# Designing a minibinder for a Glycomyces DUF4240 protein

The target is a DUF4240 domain-containing protein from Glycomyces.

Target sequence: MPKFGRDDEDWSRLLEAGREFLIERAKLANFTSYTELNAVLERRIGLGFDFDQDADRFAMGQLLGEISKEHMAETGQPFMISSLVYYLNHNDVGPGFYKEAIGLGLLKQKQDRLKFWIDQHKAVFDYYSEK

Starting binder sequence: MITEEDVKEMEKILPEMIKDTAEVRKIVESLEKGSKEWKKELKKLNNMTIAAFKFFVHIYKAKKKLEQ

Backbone model:
Amino acid sequence: MPKFGRDDEDWSRLLEAGREFLIERAKLANFTSYTELNAVLERRIGLGFDFDQDADRFAMGQLLGEISKEHMAETGQPFMISSLVYYLNHNDVGPGFYKEAIGLGLLKQKQDRLKFWIDQHKAVFDYYSEK
Amino acid sequence: MITEEDVKEMEKILPEMIKDTAEVRKIVESLEKGSKEWKKELKKLNNMTIAAFKFFVHIYKAKKKLEQ
Repeated sequence: MPKFGRDDEDWSRLLEAGREFLIERAKLANFTSYTELNAVLERRIGLGFDFDQDADRFAMGQLLGEISKEHMAETGQPFMISSLVYYLNHNDVGPGFYKEAIGLGLLKQKQDRLKFWIDQHKAVFDYYSEK
Repeated sequence: MITEEDVKEMEKILPEMIKDTAEVRKIVESLEKGSKEWKKELKKLNNMTIAAFKFFVHIYKAKKKLEQ
């Protein structure tokens, strides 16, 4: 079954390359953007997203959610590595991330979103500063 | 050179930046989505969010250097 117009093999390559890049950023105590991540994916594996298309903006959000869930399962840690990825958009900044965090039980609806986002960054950075 | 005292001062500022963004977020949420004022306040919130993240990263790196 294609994932947002991509076959399973390509989606798997996107997940792996995305995860690798986010870990690299975490080790440097840096964040990144949708645009930078997409450019890295295109350079490293020849696959990417066209953010002029609504479907591809949604697809990147889904990719990041899957990366975080897989990463949480692999590390046993209660933090989302996708917190490192910032997207400037009038309608999409934070909502997908915060909605997923609520669904995973990491964020309560009343909790301050920016503090949560910063705390997630700190958790990611701390985890990789010891590695 | 950033000192332990400098870091402590910065750590006092970051919560205020977070509080300020929370206030602007309330304004954005009270405005009609897509309106001129909504777009203006959203851009302001966005800029404040980036500033807070960059400030946090700066504090984090400064603390790590002091621990070395």

All structures and binding outcomes here are computed predictions, not measurements.

## The target's H90 loop and F125 helix

Step 1 mutates the binder from L to G at position 42, where the helix 2 leucine rests against the target's H90. The interaction is predicted to be undisturbed. G42 only grazes the target's N91, so the leucine's contact seems dispensable. The starting design remains the running best.

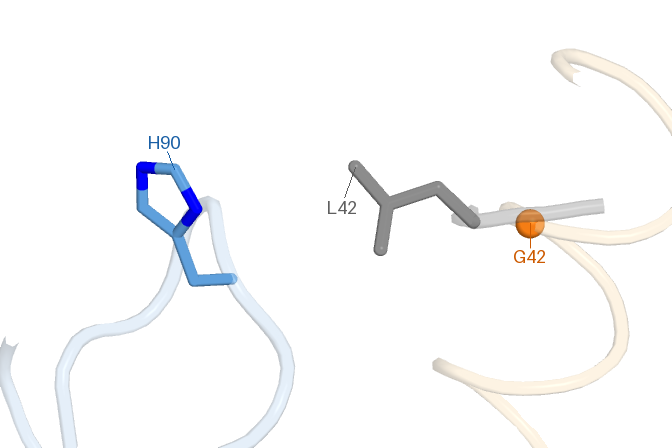
L to G at position 42 beside H90, with the old side chain gray, the new one orange and target residues blue. Only one of the repeated predictions is pictured each time, with dashes for its possible hydrogen bonds; the text counts only contacts that most of the models share.

Step 2 combines L to N at position 42 with Y to W at position 60. L42 touches the target's H90, while Y60 lies against its A29, K122, F125 and D126, hydrogen bonding to D126 and nearby backbone. The predicted call: better, and this becomes the running best. N42 has no lasting contact, whereas W60 covers the target's A29, F125 and S129 and still hydrogen bonds to D126. The broader ring may help, but neither mutation is tested alone.

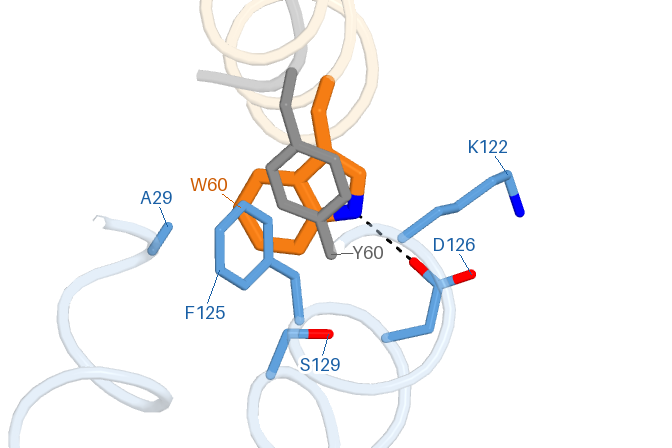
Y to W at position 60, with the target's A29, K122, F125, D126 and S129.

## The center and its margins

Step 3 makes A to K at position 52 and F to L at position 53. A52 brushes the target's L114 and I118, and F53 sits against its F31, W117 and H121. With both introduced, the predicted verdict is severe impairment, so the pair is dropped. L53 lacks the contact with the target's H121, and the binder's I18 leaves the target's K115 and I118. A long, charged lysine may fit poorly here, though this step cannot separate the mutations.

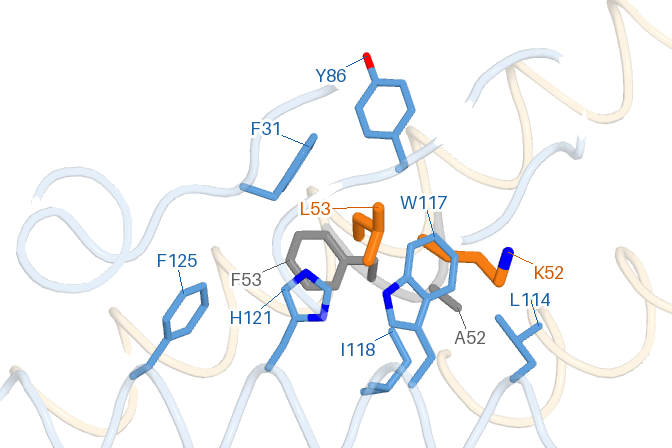
A to K at position 52 and F to L at position 53, with target residues including F31, L114, W117 and H121.

Step 4 makes E to D at position 67, near the binder's C terminus and out of regular reach of the target. This variant is expected to bind about the same and is not kept. D67 preserves the charge and likewise stays clear.

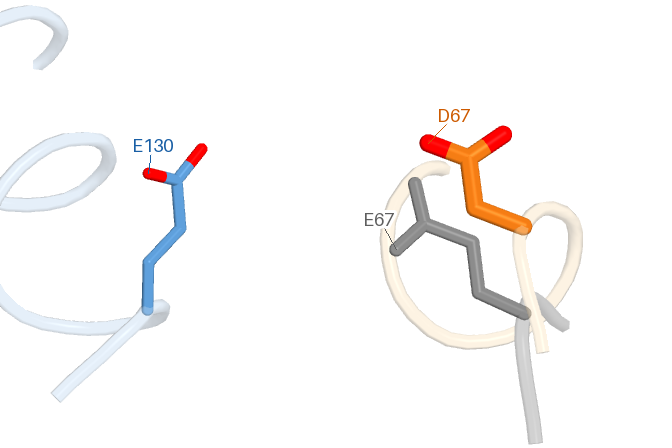
E to D at position 67, with the target's E130.

Step 5 makes I to D at position 18, where the helix 1 isoleucine nestles against the target's L114, K115 and I118. Due to this mutation, the modelled interaction is badly undermined, and the variant is discarded. The binder can no longer be placed reliably on the target. A carboxylate is costly to strip of water and probably cannot replace a hydrophobic side chain here.

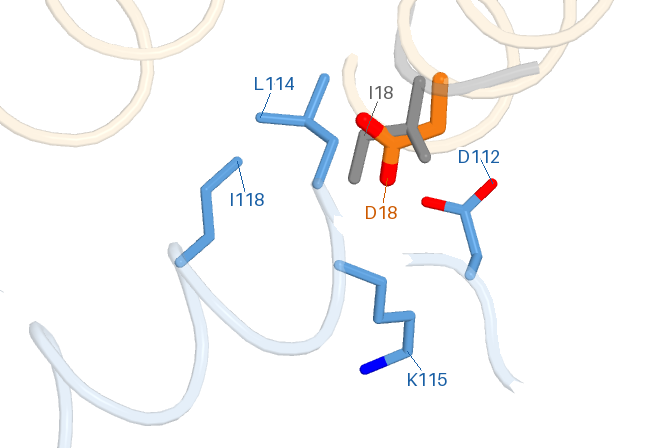
I to D at position 18, overlaid on the earlier design's pose, with the target's D112, L114, K115 and I118.

Step 6 pairs A to L at position 22 with N to Q at position 46. A22 skims the target's D112, and N46 touches its N91. The computed call: worse, so neither is kept. Both new residues have the same partners as before, leaving the loss unexplained by contacts.

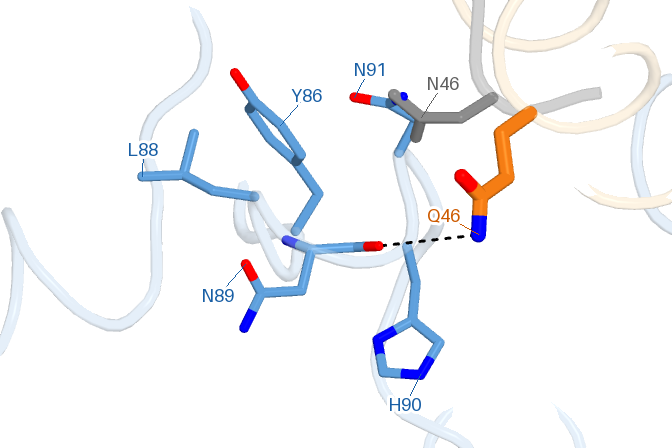
N to Q at position 46, with the target's Y86, L88, N89, H90 and N91.

## Facing the target's F31

Step 7 makes F to Y at position 53, whose ring meets the target's F31, W117 and H121. If tyrosine is introduced, the predicted verdict is no change, and the running best stands. Y53 keeps those partners and adds a hydrogen bond to H121, which may merely repay the cost of taking its hydroxyl out of water.

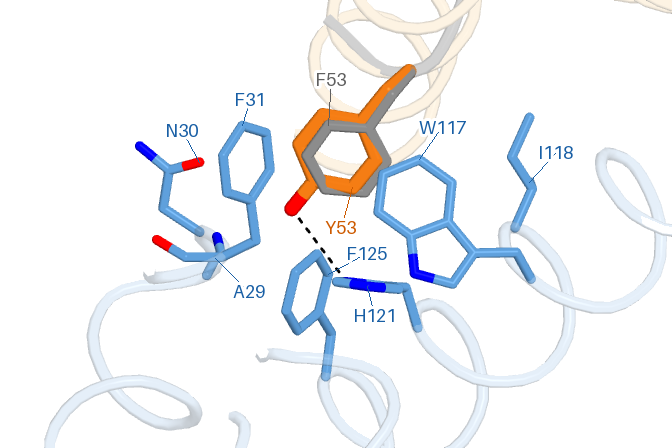
F to Y at position 53, with target residues including F31, W117 and H121.

Step 8 makes F to L at position 53 alone, replacing the same ring against the target's F31, W117 and H121. This variant is predicted to bind much better and becomes the running best. L53 retains those partners, while the binder's N46, T49 and A52 gain contacts with the target's H90, D92 and L114, respectively. The smaller hydrophobic side chain probably lets helix 2 settle more snugly. This also points to K52 as the problem in step 3.

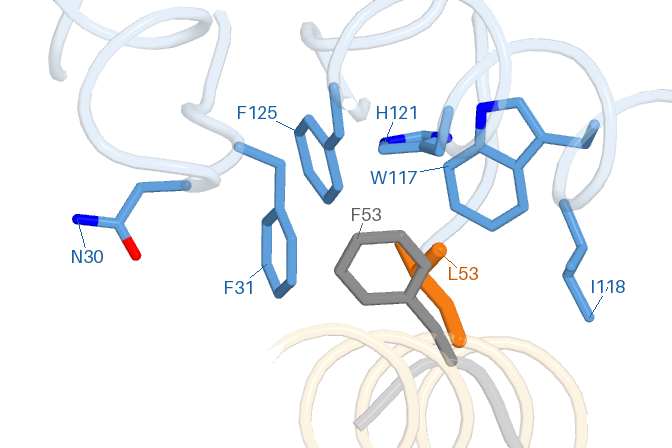
F to L at position 53, with target residues including F31, W117, I118 and H121.

Step 9 combines L to Q at position 14 with L to T at position 53. L14 grazes the target's I118, and L53 lies against its F31, W117 and H121. Together they are predicted to undermine the interaction severely, and both are dropped. T53 keeps its partners and hydrogen bonds to the target's Y86, but the binder's T49 leaves the target's D92. Threonine may be too small and polar, or Q14 may weaken the binder's own packing.

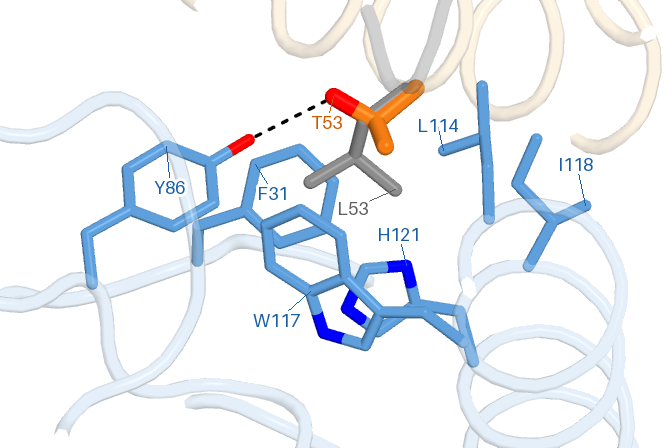
L to T at position 53, with target residues including F31, Y86, W117 and H121.

Step 10 makes T to Y at position 21 and V to I at position 57. T21 touches the target's L114, and V57 its F31 and F125. The predicted call: worse, so the running best stands. Both positions keep their partners, but the binder's R25 loses a salt bridge to the target's D112 and approaches its like-charged R113. Extra bulk at either position could be shifting the binder.

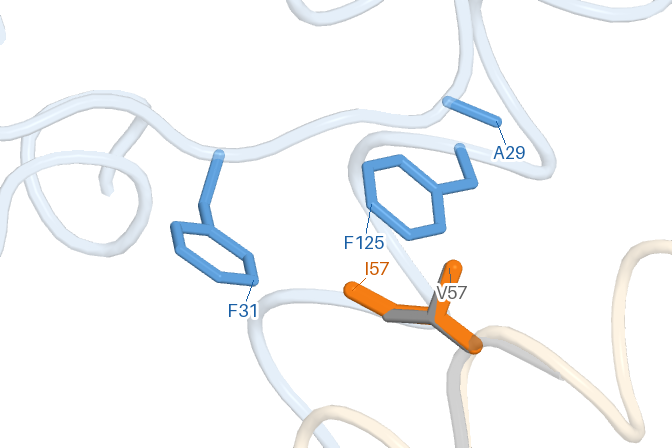
V to I at position 57, with the target's A29, F31 and F125.

## The rim near the target's A29 and S129

Step 11 makes K to R at position 61, where lysine touches the target's A29 and hydrogen bonds to its N30. With arginine introduced, the computed verdict is no change, and it is not kept. R61 hydrogen bonds to the backbone of A29 instead, apparently an even trade between long, positive side chains.

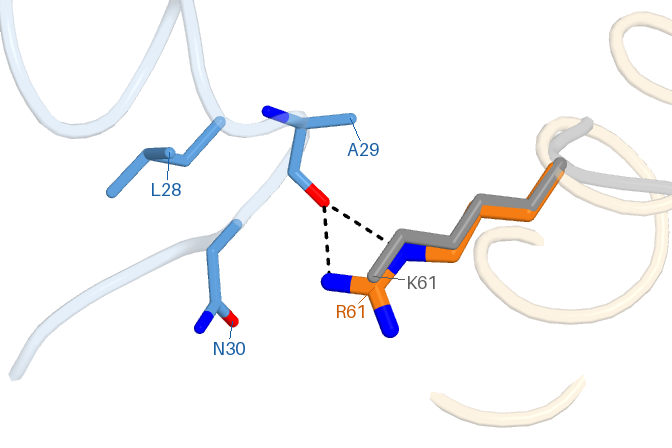
K to R at position 61, with the target's L28, A29 and N30.

Step 12 makes K to Y at position 64, which only just reaches the target's S129. This variant is expected to bind about equally well, so lysine stays. Y64 rests more fully on S129, while the binder's N46 loses a hydrogen bond to the target's H90 backbone. Extra contact at this edge seems to buy little.

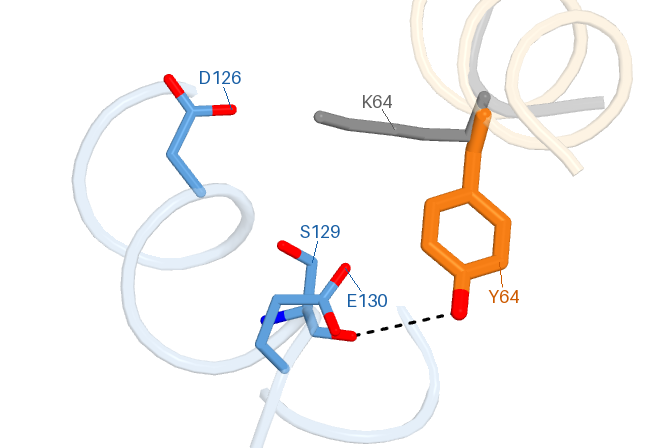
K to Y at position 64, with the target's D126, S129 and E130.

## Around the target's L114 and D112

Step 13 makes A to I at position 52, where alanine sits against the target's L114. Due to this mutation, the predicted interaction is undermined, and alanine stays. I52 meets the target's I118 instead, while the binder's I18 loses the target's K115 and I118, and the R25 salt bridge breaks. New contacts near the target's N91 do not compensate. Like lysine, isoleucine probably takes up room that helix 1 needs.

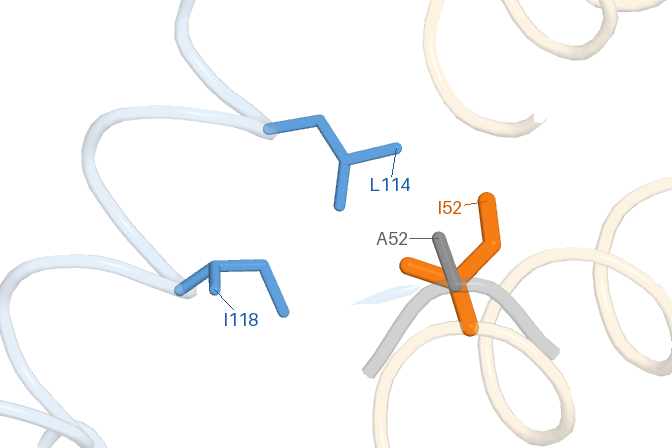
A to I at position 52, with the target's L114 and I118.

Step 14 makes T to L at position 21, which also touches the target's L114. The modelled call: far worse, and it is discarded. L21 still reaches L114, but the binder's I18 again loses the target's K115 and I118, and the R25 salt bridge goes. Leucine may prop helix 1 away. Shape probably matters as well as size, since the variant with the larger Y21 suffers less.

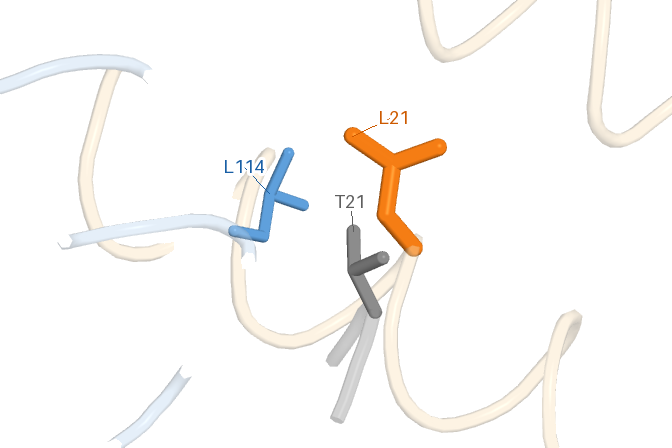
T to L at position 21, with the target's L114.

Step 15 makes A to Y at position 22, in glancing contact with the target's D112. If tyrosine is introduced, the predicted verdict is no change, and the running best stands. Y22 also just skims D112. The binder's R25 loses its salt bridge here too, suggesting that the bridge is not essential. This tolerance of bulk casts suspicion on Q46 in step 6, without proving it responsible.

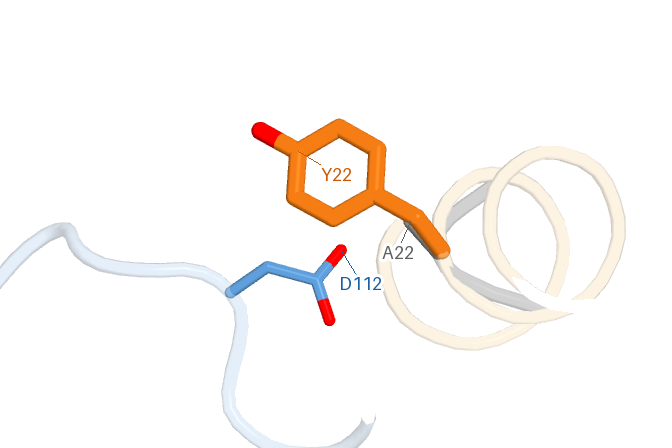
A to Y at position 22, with the target's D112.

## Around the target's F125

Step 16 makes F to R at position 56, whose ring lies among the target's I118, H121, K122 and F125. This variant is predicted to bind far worse and is dropped. No dependable bound arrangement emerges. Arginine probably fails to replace the ring's hydrophobic surface, and it would bring positive charge near the target's K122.

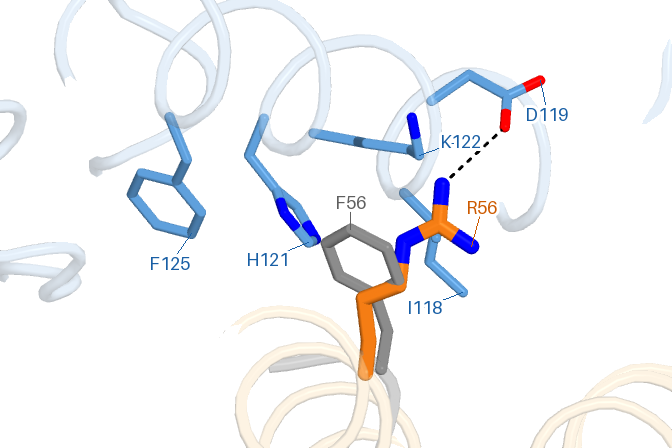
F to R at position 56, with the target's I118, D119, H121, K122 and F125.

Step 17 pairs F to Y at position 56 with K to D at position 61. F56 occupies that same patch, while K61 touches the target's A29 and hydrogen bonds to its N30. Due to the pair, the computed interaction is undermined, and neither is kept. Y56 holds the ring's contacts, but D61 only brushes A29 and lacks the hydrogen bond. Either the added hydroxyl or the short, negative aspartate could be responsible.

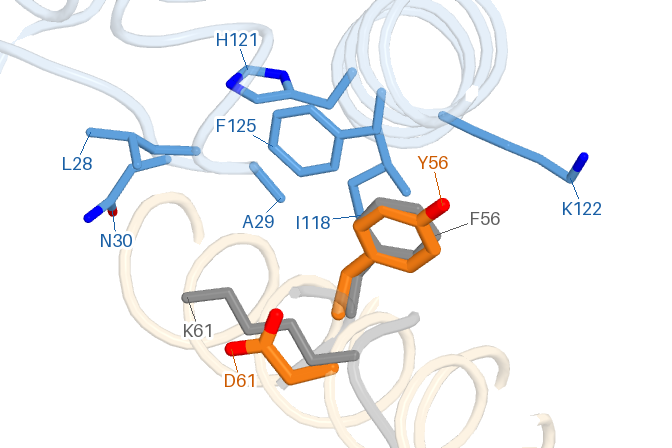
F to Y at position 56 and K to D at position 61, with target residues including A29, N30, H121 and F125.

Step 18 makes W to V at position 60, where tryptophan spans the target's A29, F125 and S129 and hydrogen bonds to its D126. The predicted call: worse, so tryptophan stays. V60 reaches only F125, probably because valine offers neither the breadth nor the hydrogen bond donor of the ring.

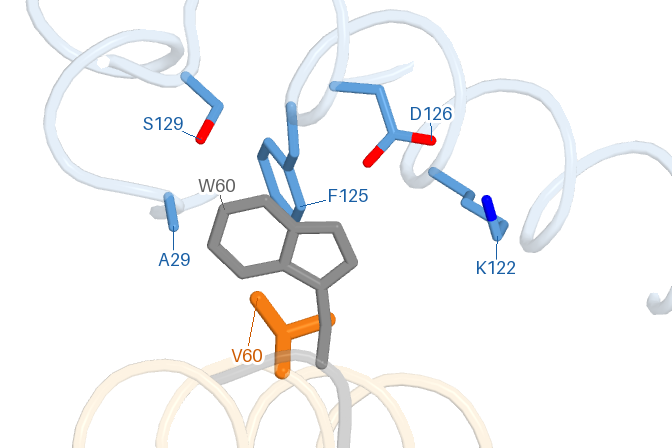
W to V at position 60, with the target's A29, K122, F125, D126 and S129.

## What this target wants

The best design overall comes from step 8 and carries N42, L53 and W60. It has a confidently modelled interface and is predicted to bind far better than the starting design.

Final binder sequence: MITEEDVKEMEKILPEMIKDTAEVRKIVESLEKGSKEWKKENKKLNNMTIAALKFFVHIWKAKKKLEQ

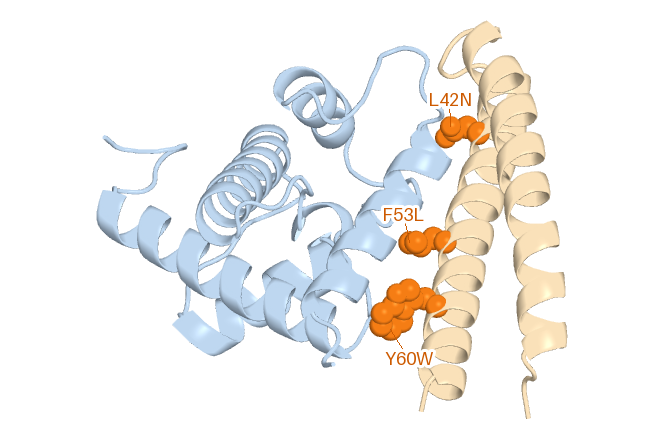
The whole final complex, with the target pale blue, the binder pale orange and side chains that differ from the start as orange spheres.

The predictions favor a hydrophobic face on the binder's helix 2. Position 53 does best with leucine, rather than an aromatic ring, against the target's F31, W117 and H121. Position 56 favors phenylalanine beside the target's I118 and F125, and position 60 a large ring able to hydrogen bond to its D126. On helix 1, the binder's I18 supplies hydrophobic contact with the target's L114, K115 and I118, apparently helped by keeping the binder's T21 and A52 small.

At the rim, lysine or arginine suits binder position 61, while positions 22, 42, 64 and 67 tolerate change. The predictions argue against aspartate at 18, arginine at 56, a small residue at 60 and added bulk at 21 or 52. Overall, they favor a close hydrophobic fit of both helices over extra hydrogen bonds or edge contacts.